Target, a DUF2116 family Zn-ribbon domain-containing protein from Weeksellaceae (possibly a single domain of it): MNTCLQCNQTLFGRKDKKFCNDFCRNSYNNNLNRDKIEIVRNINNRLRKNNRILKTLLEEGTRSVSKNELTLKNFDFRYITNIDESKNGTIFYVYDAGYQKLDNENYLLFQE

Starting design, a 65-residue minibinder: GLSPAEERREEAQELIRQLKEVRRTRKLSKPNRYAVVNFIRALSQGEVSEKLLQAVAKVIAELRQ

Backbone model:
């Protein structure tokens, strides 16, 4: 059963038909283009917020911080710019600020 | 055949492979390199949406130009 990619209604006609009409096709493509631009923009916005959180802690002289405190500050562990893996462990970077898991509850903070 | 969720998981794995190839073989701008890192992380989660898969596929296509 073929259905329209935009409105999910049943499609009739050719087996390769994807849309009911031009409105559904245009809406679908516009949504995808907007989603593509927004997903990259959202990633970069979250990276900047994460960097600000880490940099503020580092500027205050903080060298270790709990996972709970980072969570309360709305730090989003999903978003990083780089990973440095070595024999001494993994350091996650958000631009020029890094964090490394010390134990289950705490992270060490670094500045490049 | 495969369920819709299994098809999405297979597509996610293929997109991860393509993202790793693009990162290895192309000179990416910093914003695009950061997006690739995070796309791989998002696609590695348990369930992924069709919208995420299609958005990532379109970004990969642009990065290969």
């Amino acid at each position: 059963m073929n259905t329209c990619l935009q409105c999910n209604q049943t499609l009739f006609g050719r087996k390769d038909k994807k849309f009911c009409n031009d409105f559904c096709r245009n809406s679908y493509n516009n949504n995808l283009n907007r989603d593509k631009i927004e997903i990259v923009r959202n990633i970069n916005n979250r990276l900047r917020k994460n960097n600000r959180i880490l940099k503020t802690l580092l500027e205050e002289g903080t060298r270790s911080v709990s996972k709970n405190e980072l969570t309360l500050k709305n730090f989003d562990f999903r978003y990083i710019t780089n990973i440095d893996e070595s024999k001494n462990g993994t350091i996650f970077y958000v631009y020029d600020a890094g964090y490394q898991k010390l134990d289950n509850e705490n992270y060490l903070l670094f500045q490049e | 055949g495969l369920s819709p969720a299994e098809e999405r998981r297979e597509e996610a794995q293929e997109l991860i492979r393509q993202l790793k190839e693009v990162r290895r073989t192309r000179k990416l701008s910093k914003p695009n390199r950061y997006a690739v890192v995070n796309f791989i992380r998002a696609l590695s989660q348990g369930e992924v949406s069709e919208k995420l898969l299609q958005a990532v596929a379109k970004v990969i296509a642009e990065l290969r130009q």

In the starting complex, binder helix 2 lay across a largely hydrophobic site. Binder Tyr34, Asn38 and Phe39 together covered target Ile39, Ile43, Leu47, Tyr79, Thr81 and Tyr95, while binder Asn38 and Arg41 hydrogen-bonded to the backbone of the target's Phe77–Ile80 loop. From helix 3, binder Glu62 rested against target Lys36. All structures and outcomes here were computed, and none was tested experimentally. Each mutant was built on and compared with the current lead, initially the starting design.

## Mutant 1

Predicted affinity for p.Ala35Val + p.Lys51Asn was diminished versus the current lead. Binder Ala35, in helix 2, had only grazed target Val40 and Ile43, and binder Lys51, in helix 3, had made no persistent contact. The mutant could not be placed reliably on the target, so its contacts offered no explanation. Neither edit was kept.

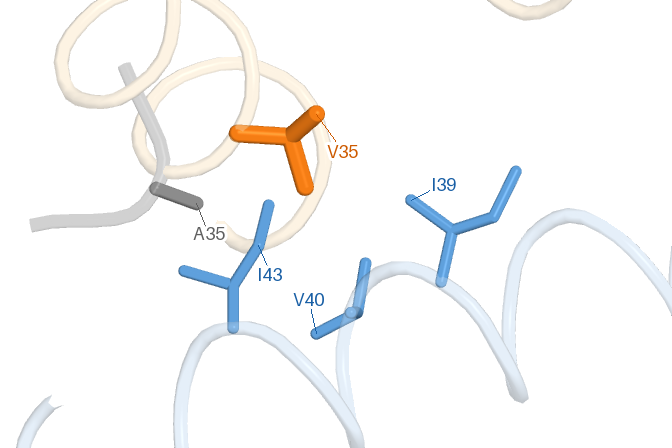
The p.Ala35Val edit beside target Ile39, Val40 and Ile43, with the old side chain in gray, the new one in orange and target residues in blue. Dashes in these pictures mark polar contacts in a single prediction; the text counts only contacts that most of the models share.

## Mutant 2

With p.Ala35Leu + p.Arg41Tyr, the design ranked far above the current lead in predicted binding. Binder Leu35 packed against target Val40 and Ile43, which alanine had scarcely reached. Binder Tyr41 gave up arginine's hydrogen bonds to the backbone of target Phe77 and Arg78, but kept the contact with Ile80 and added packing against Arg78, Ile83 and Phe92. Binder Gln54 also met target Leu32, and binder Ala55 and Lys58 met target Lys36, although binder Phe39 and Glu62 lost contacts.

Greater burial of nonpolar surface probably outweighed the lost hydrogen bonds, though the two contributions could not be separated. Both edits were carried forward.

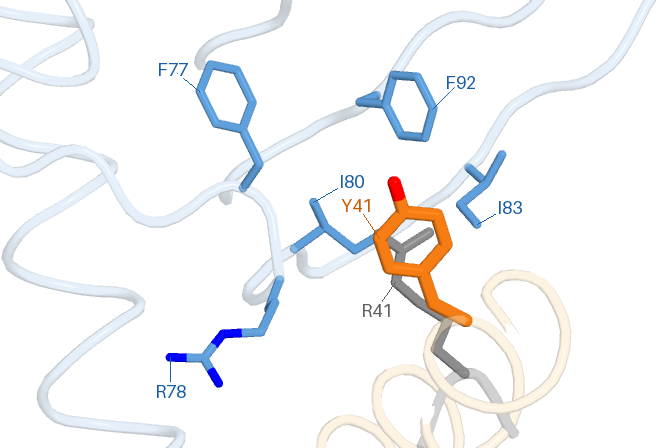
The p.Arg41Tyr edit with target Phe77, Arg78, Ile80, Ile83 and Phe92.

## Mutant 3

Carrying p.Asn38Ser + p.Tyr41Arg, the binder was severely impaired in modelled binding relative to the current lead. Binder Asn38 had lain against target Ile43 and Tyr79, and binder Tyr41 against target Arg78, Ile80, Ile83 and Phe92. No dependable binding mode emerged. Loss of the aromatic packing was a plausible cause, but serine may also have contributed, and both edits were dropped.

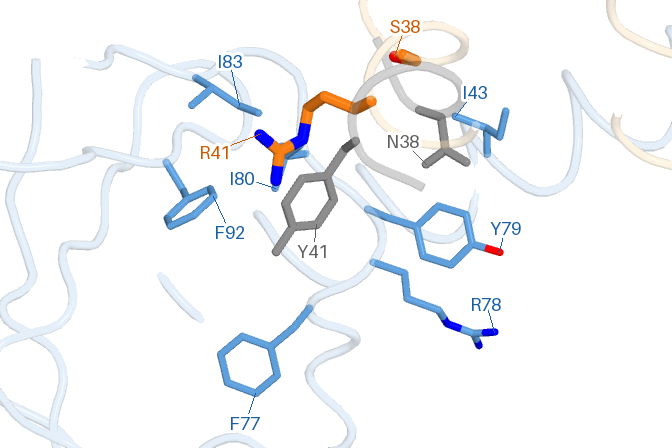
The p.Asn38Ser + p.Tyr41Arg mutant laid onto the earlier design's pose, with target Ile43, the Phe77–Ile80 loop, Ile83 and Phe92.

## Mutant 4

Following p.Ala42Met, computed affinity increased greatly over that of the current lead. Binder Ala42, in helix 2, had made no lasting contact, whereas methionine reached target Ile43 and Tyr79. Its flexible, nonpolar side chain presumably filled space left open between the target's helix and loop. Binder Phe39, Lys51 and Ala55 gained contacts with target Ile43, Asp35 and Ile39, respectively, while binder Tyr34 left target Leu47. The edit joined Leu35 and Tyr41 in the current lead.

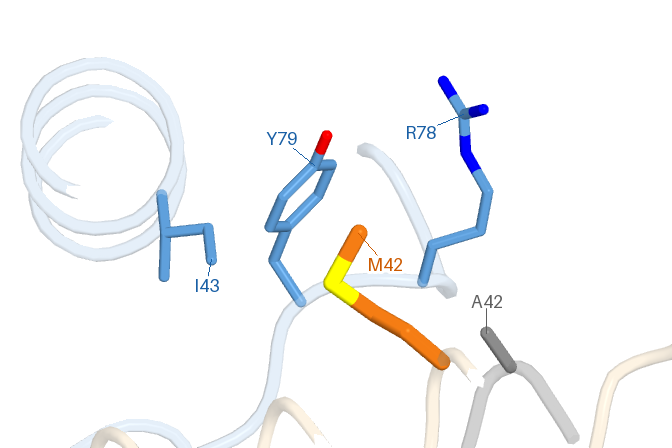
The p.Ala42Met edit with target Ile43, Arg78 and Tyr79.

## Mutant 5

For p.Leu52Arg + p.Ala55Ser, the predicted outcome was a large loss of affinity. In binder helix 3, Arg52 packed against target Ile39, which leucine had only brushed. Binder Ala55 had sat against target Lys36 and Ile39, but serine made only glancing contact with Asp35 and Ile39. Binder Asn38 also lost a hydrogen bond to the target Arg78 backbone, and binder Met42 left target Ile43. Added polarity beside a hydrophobic target residue may have been costly at either position. Neither edit was retained.

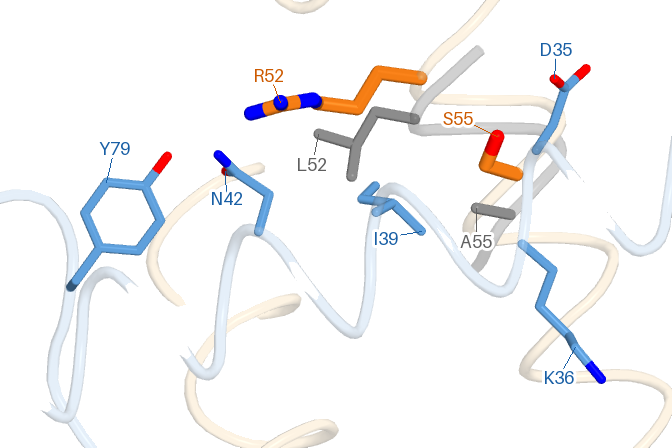
The p.Leu52Arg + p.Ala55Ser edits with target Asp35, Lys36, Ile39, Asn42 and Tyr79.

## Mutant 6

The p.Arg23Phe + p.Glu62Arg mutant was predicted to bind far less tightly than the current lead. Binder Glu62 had formed a salt bridge with target Lys36, and arginine instead put a positive charge near that lysine. In binder helix 1, Phe23 lost arginine's marginal contact with target Asn82. Binder Gln54 and Lys58 also parted from target Leu32 and Asn33. Charge repulsion seemed the likelier cause, although it was not isolated, and the pair was discarded.

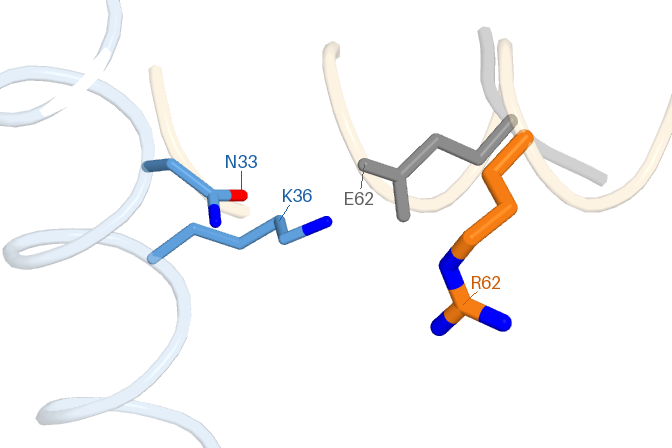
The p.Glu62Arg edit with target Asn33 and Lys36.

## Mutant 7

Expected affinity for p.Gln54Val + p.Ala55Tyr was sharply diminished versus the current lead. Binder Gln54 had contacted target Leu32, and binder Ala55 target Lys36 and Ile39. A tyrosine ring may not have fitted where a methyl group already reached the target, but the mutant's placement was too uncertain to confirm this or to assess valine. The current lead stood.

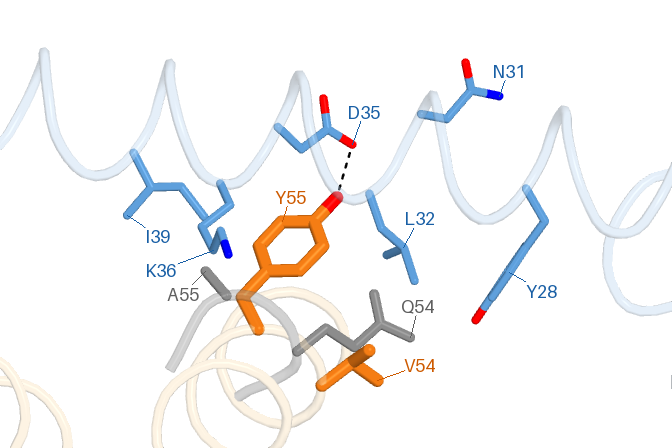
The p.Gln54Val + p.Ala55Tyr edits with target Tyr28, Asn31, Leu32, Asp35, Lys36 and Ile39.

## Mutant 8

With p.Phe39Tyr, the design ranked far below the current lead in predicted binding. Both rings packed against target Ile43, so the contacts did not explain the drop. One possibility was that the added hydroxyl lost water without finding a polar partner. Binder Phe39 was kept.

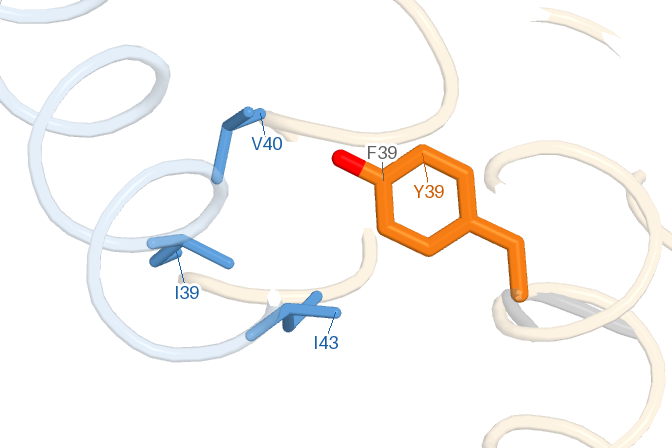
The p.Phe39Tyr edit with target Ile39, Val40 and Ile43.

## Mutant 9

Carrying p.Met42Tyr, the binder was strongly impaired in computed binding relative to the current lead. Methionine had fitted against target Ile43 and Tyr79, whereas the tyrosine mutant had no well-defined position on the target. The space may have suited a flexible chain better than a broad, rigid ring with a polar tip. Binder Met42 stayed.

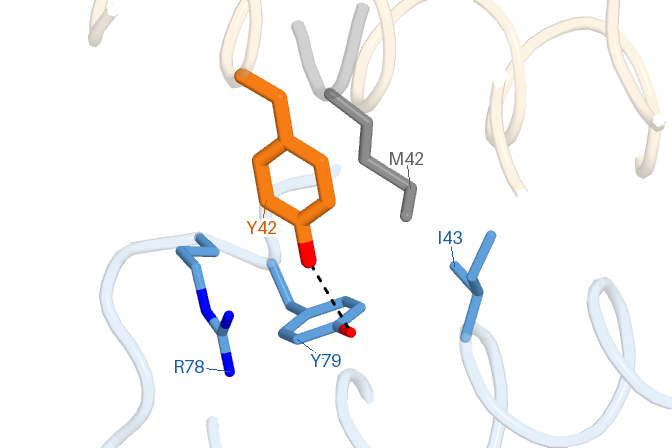
The p.Met42Tyr edit with target Ile43, Arg78 and Tyr79.

## Mutant 10

Following p.Asn38Ala + p.Met42Leu, predicted affinity was maintained at about the level of the current lead. Binder Ala38 lacked asparagine's hydrogen bonds to the backbone of target Arg78 and Ile80, and only skimmed target Ile43, Leu47 and Ile80. Binder Leu42 preserved the packing against target Ile43 and Tyr79 and added Arg78, while binder Leu35 and Lys51 left target Ile43 and Asp35. Leucine appeared to be a workable substitute for methionine, though the edits could have offset each other. Neither was adopted.

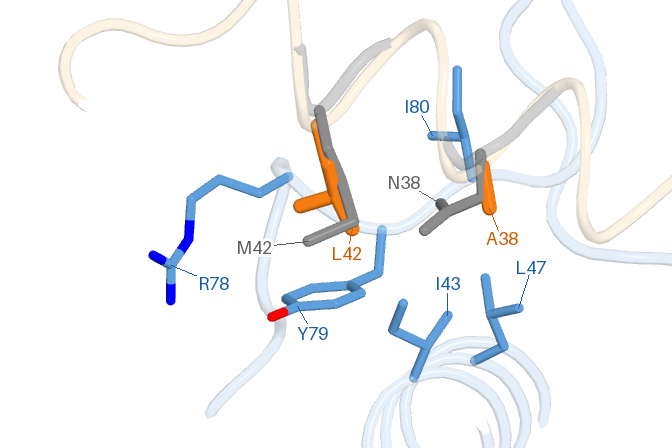
The p.Asn38Ala + p.Met42Leu edits with target Ile43, Leu47, Arg78, Tyr79 and Ile80.

## Mutant 11

For p.Leu35Ile + p.Asn38Thr, the predicted outcome was essentially no change in affinity. Binder Ile35 held target Ile43 but no longer Val40. Binder Thr38 kept the hydrogen bond to the target Ile80 backbone, without asparagine's other contacts. Both replacements resembled the originals in size and polarity, which probably explained the tolerance. The current lead was unchanged.

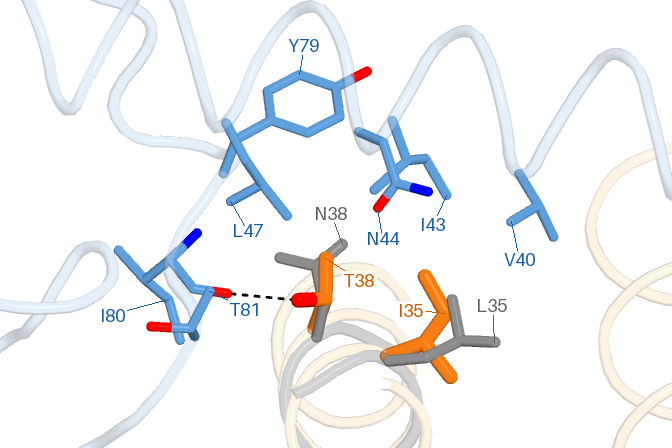
The p.Leu35Ile + p.Asn38Thr edits with target Val40, Ile43, Asn44, Leu47 and Tyr79–Thr81.

## Mutant 12

The p.Lys27Pro + p.Asn38Gln mutant was modelled as binding much less tightly than the current lead. Binder position 27, in a loop, had no stable target contact before or after. Binder Gln38 kept the packing against target Ile43 and Tyr79 and the backbone hydrogen bond to Arg78, but lost that to Ile80. Despite some new contacts elsewhere, binder Phe39 and Met42 both left target Ile43. The longer amide may have displaced helix 2, or proline may have altered the loop. Both edits were dropped.

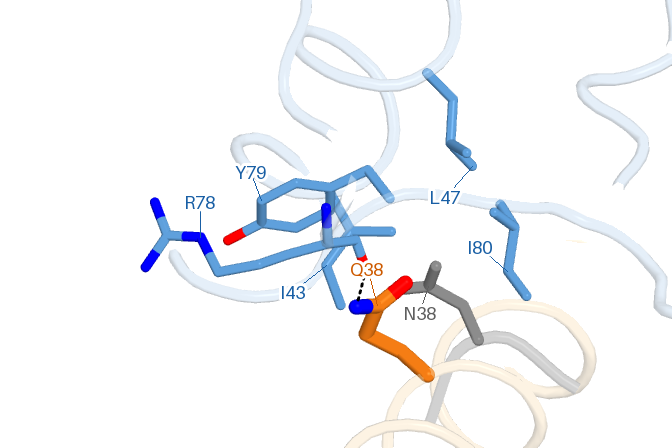
The p.Asn38Gln edit with target Ile43, Leu47, Arg78, Tyr79 and Ile80.

## Mutant 13

Computed affinity for p.Tyr41Ile was greatly diminished versus the current lead. Isoleucine still contacted target Arg78 and Ile80 but fell short of Ile83 and Phe92. The binder shifted, and its Leu35, Val37 and Asn38 lost their packing against target Val40, Thr81 and Ile43, respectively. This single edit suggested that position 41 needed the reach of the aromatic side chain, with hydrophobicity alone being insufficient. Tyrosine was retained.

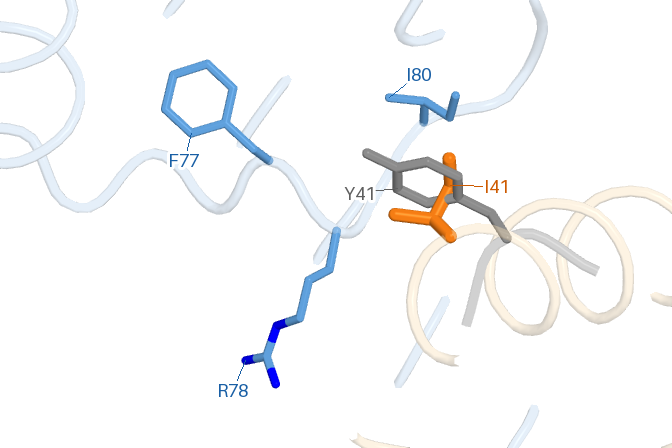
The p.Tyr41Ile edit, with the old binder laid onto the new pose, beside target Phe77, Arg78 and Ile80.

## Mutant 14

With p.Asn38Gly, the design ranked roughly alongside the current lead in predicted binding. Glycine made only faint contact with target Ile80, and binder Leu35 lost its packing against target Val40 and Ile43. The asparagine side chain thus appeared dispensable, perhaps because its hydrogen bonds merely repaid the cost of removing the amide from water. The edit was not carried forward.

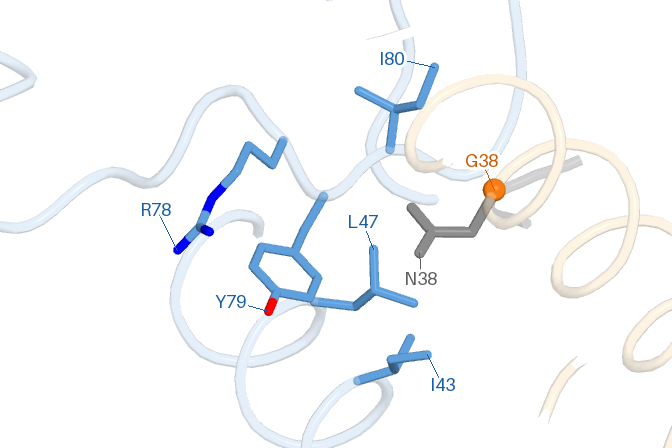
The p.Asn38Gly edit with target Ile43, Leu47, Arg78, Tyr79 and Ile80.

## Mutant 15

Carrying p.Asn38Ala + p.Val56Ala, the binder was about unchanged in modelled binding relative to the current lead. Binder Ala38 again traded asparagine's hydrogen bonds and packing for light contact with target Ile43, Leu47 and Ile80. Binder position 56, in helix 3, did not consistently touch the target with either residue, and binder Phe39 gained contact with target Val40. The result again suggested that a small residue sufficed at position 38. Neither edit was adopted.

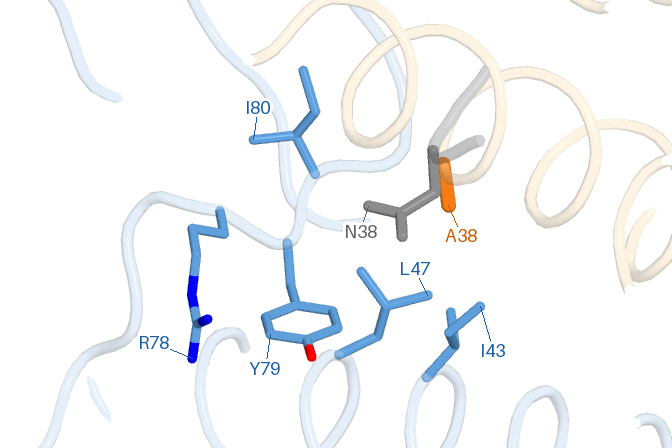
The p.Asn38Ala edit with target Ile43, Leu47, Arg78, Tyr79 and Ile80.

## Mutant 16

Following p.Asn38Trp + p.Leu52Trp, expected affinity decreased steeply from that of the current lead. Binder Trp38 kept asparagine's contacts except the hydrogen bond to target Ile80. Binder Trp52 engaged target Ile39 more fully than leucine had, and binder Lys51 formed a salt bridge with target Asp35. However, binder Tyr41, Met42 and Gln54 lost target Phe92, Ile43 and Leu32, respectively. One or both bulky rings may have wedged neighbouring surfaces apart, and the pair was discarded.

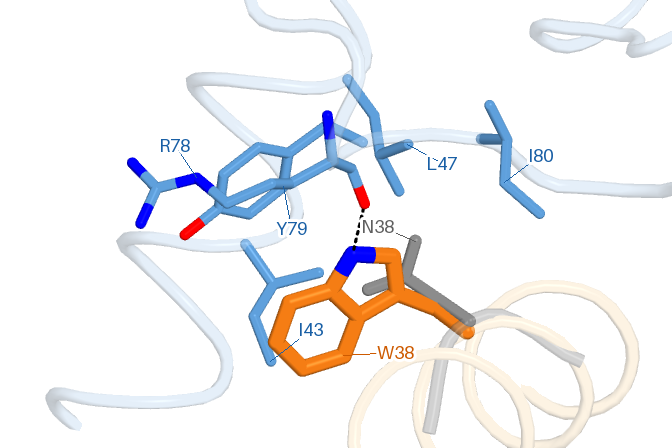
The p.Asn38Trp edit with target Ile43, Leu47, Arg78, Tyr79 and Ile80.

## Mutant 17

For p.Glu62Asp, the predicted outcome was a large loss of affinity. Glutamate had both packed against and formed a salt bridge with target Lys36, which aspartate hardly reached. Binder Phe39 and Met42 also left target Ile43, and binder Lys51 left target Asp35, although binder Tyr34 regained target Leu47. Since the charge was conserved, the shorter side chain was the probable cause. Binder Glu62 was kept.

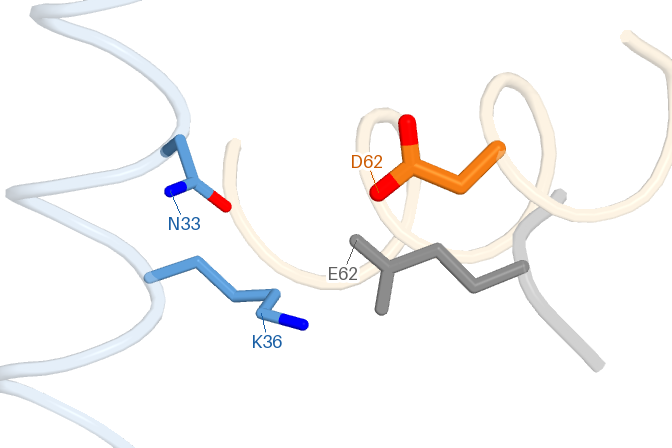
The p.Glu62Asp edit with target Asn33 and Lys36.

## Final design and target preferences

The best design overall was mutant 4, which differed from the start by p.Ala35Leu + p.Arg41Tyr + p.Ala42Met. It ranked far above the start in predicted binding, and its interface was modelled with confidence.

Final sequence: GLSPAEERREEAQELIRQLKEVRRTRKLSKPNRYLVVNFIYMLSQGEVSEKLLQAVAKVIAELRQ

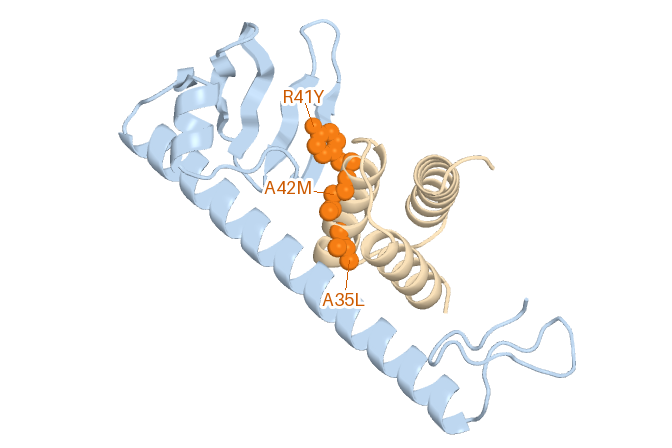
The whole final complex, with the target in pale blue, the binder in pale orange and side chains that differ from the start as orange spheres.

On binder helix 2, the predictions favored hydrophobic side chains fitted around target Ile43 and the adjacent loop. Single edits supported tyrosine at position 41, reaching target Ile83 and Phe92; methionine at 42, against target Ile43 and Tyr79; and phenylalanine at 39. Paired edits suggested that leucine also served at 42, and leucine or isoleucine at 35. Binder position 38 accepted asparagine, threonine, alanine or glycine, so its hydrogen bonds appeared optional.

On binder helix 3, the predictions favored glutamate at 62, long enough to pair with target Lys36, and, less certainly, a small nonpolar residue at 55 against target Lys36 and Ile39.

The binder residues most clearly disfavored were Tyr39, Ile41, Tyr42 and Asp62. Glutamine or tryptophan at 38, arginine or tryptophan at 52, serine or tyrosine at 55, and arginine at 41 or 62 also fared poorly in the predictions, but each was assessed only alongside a second edit.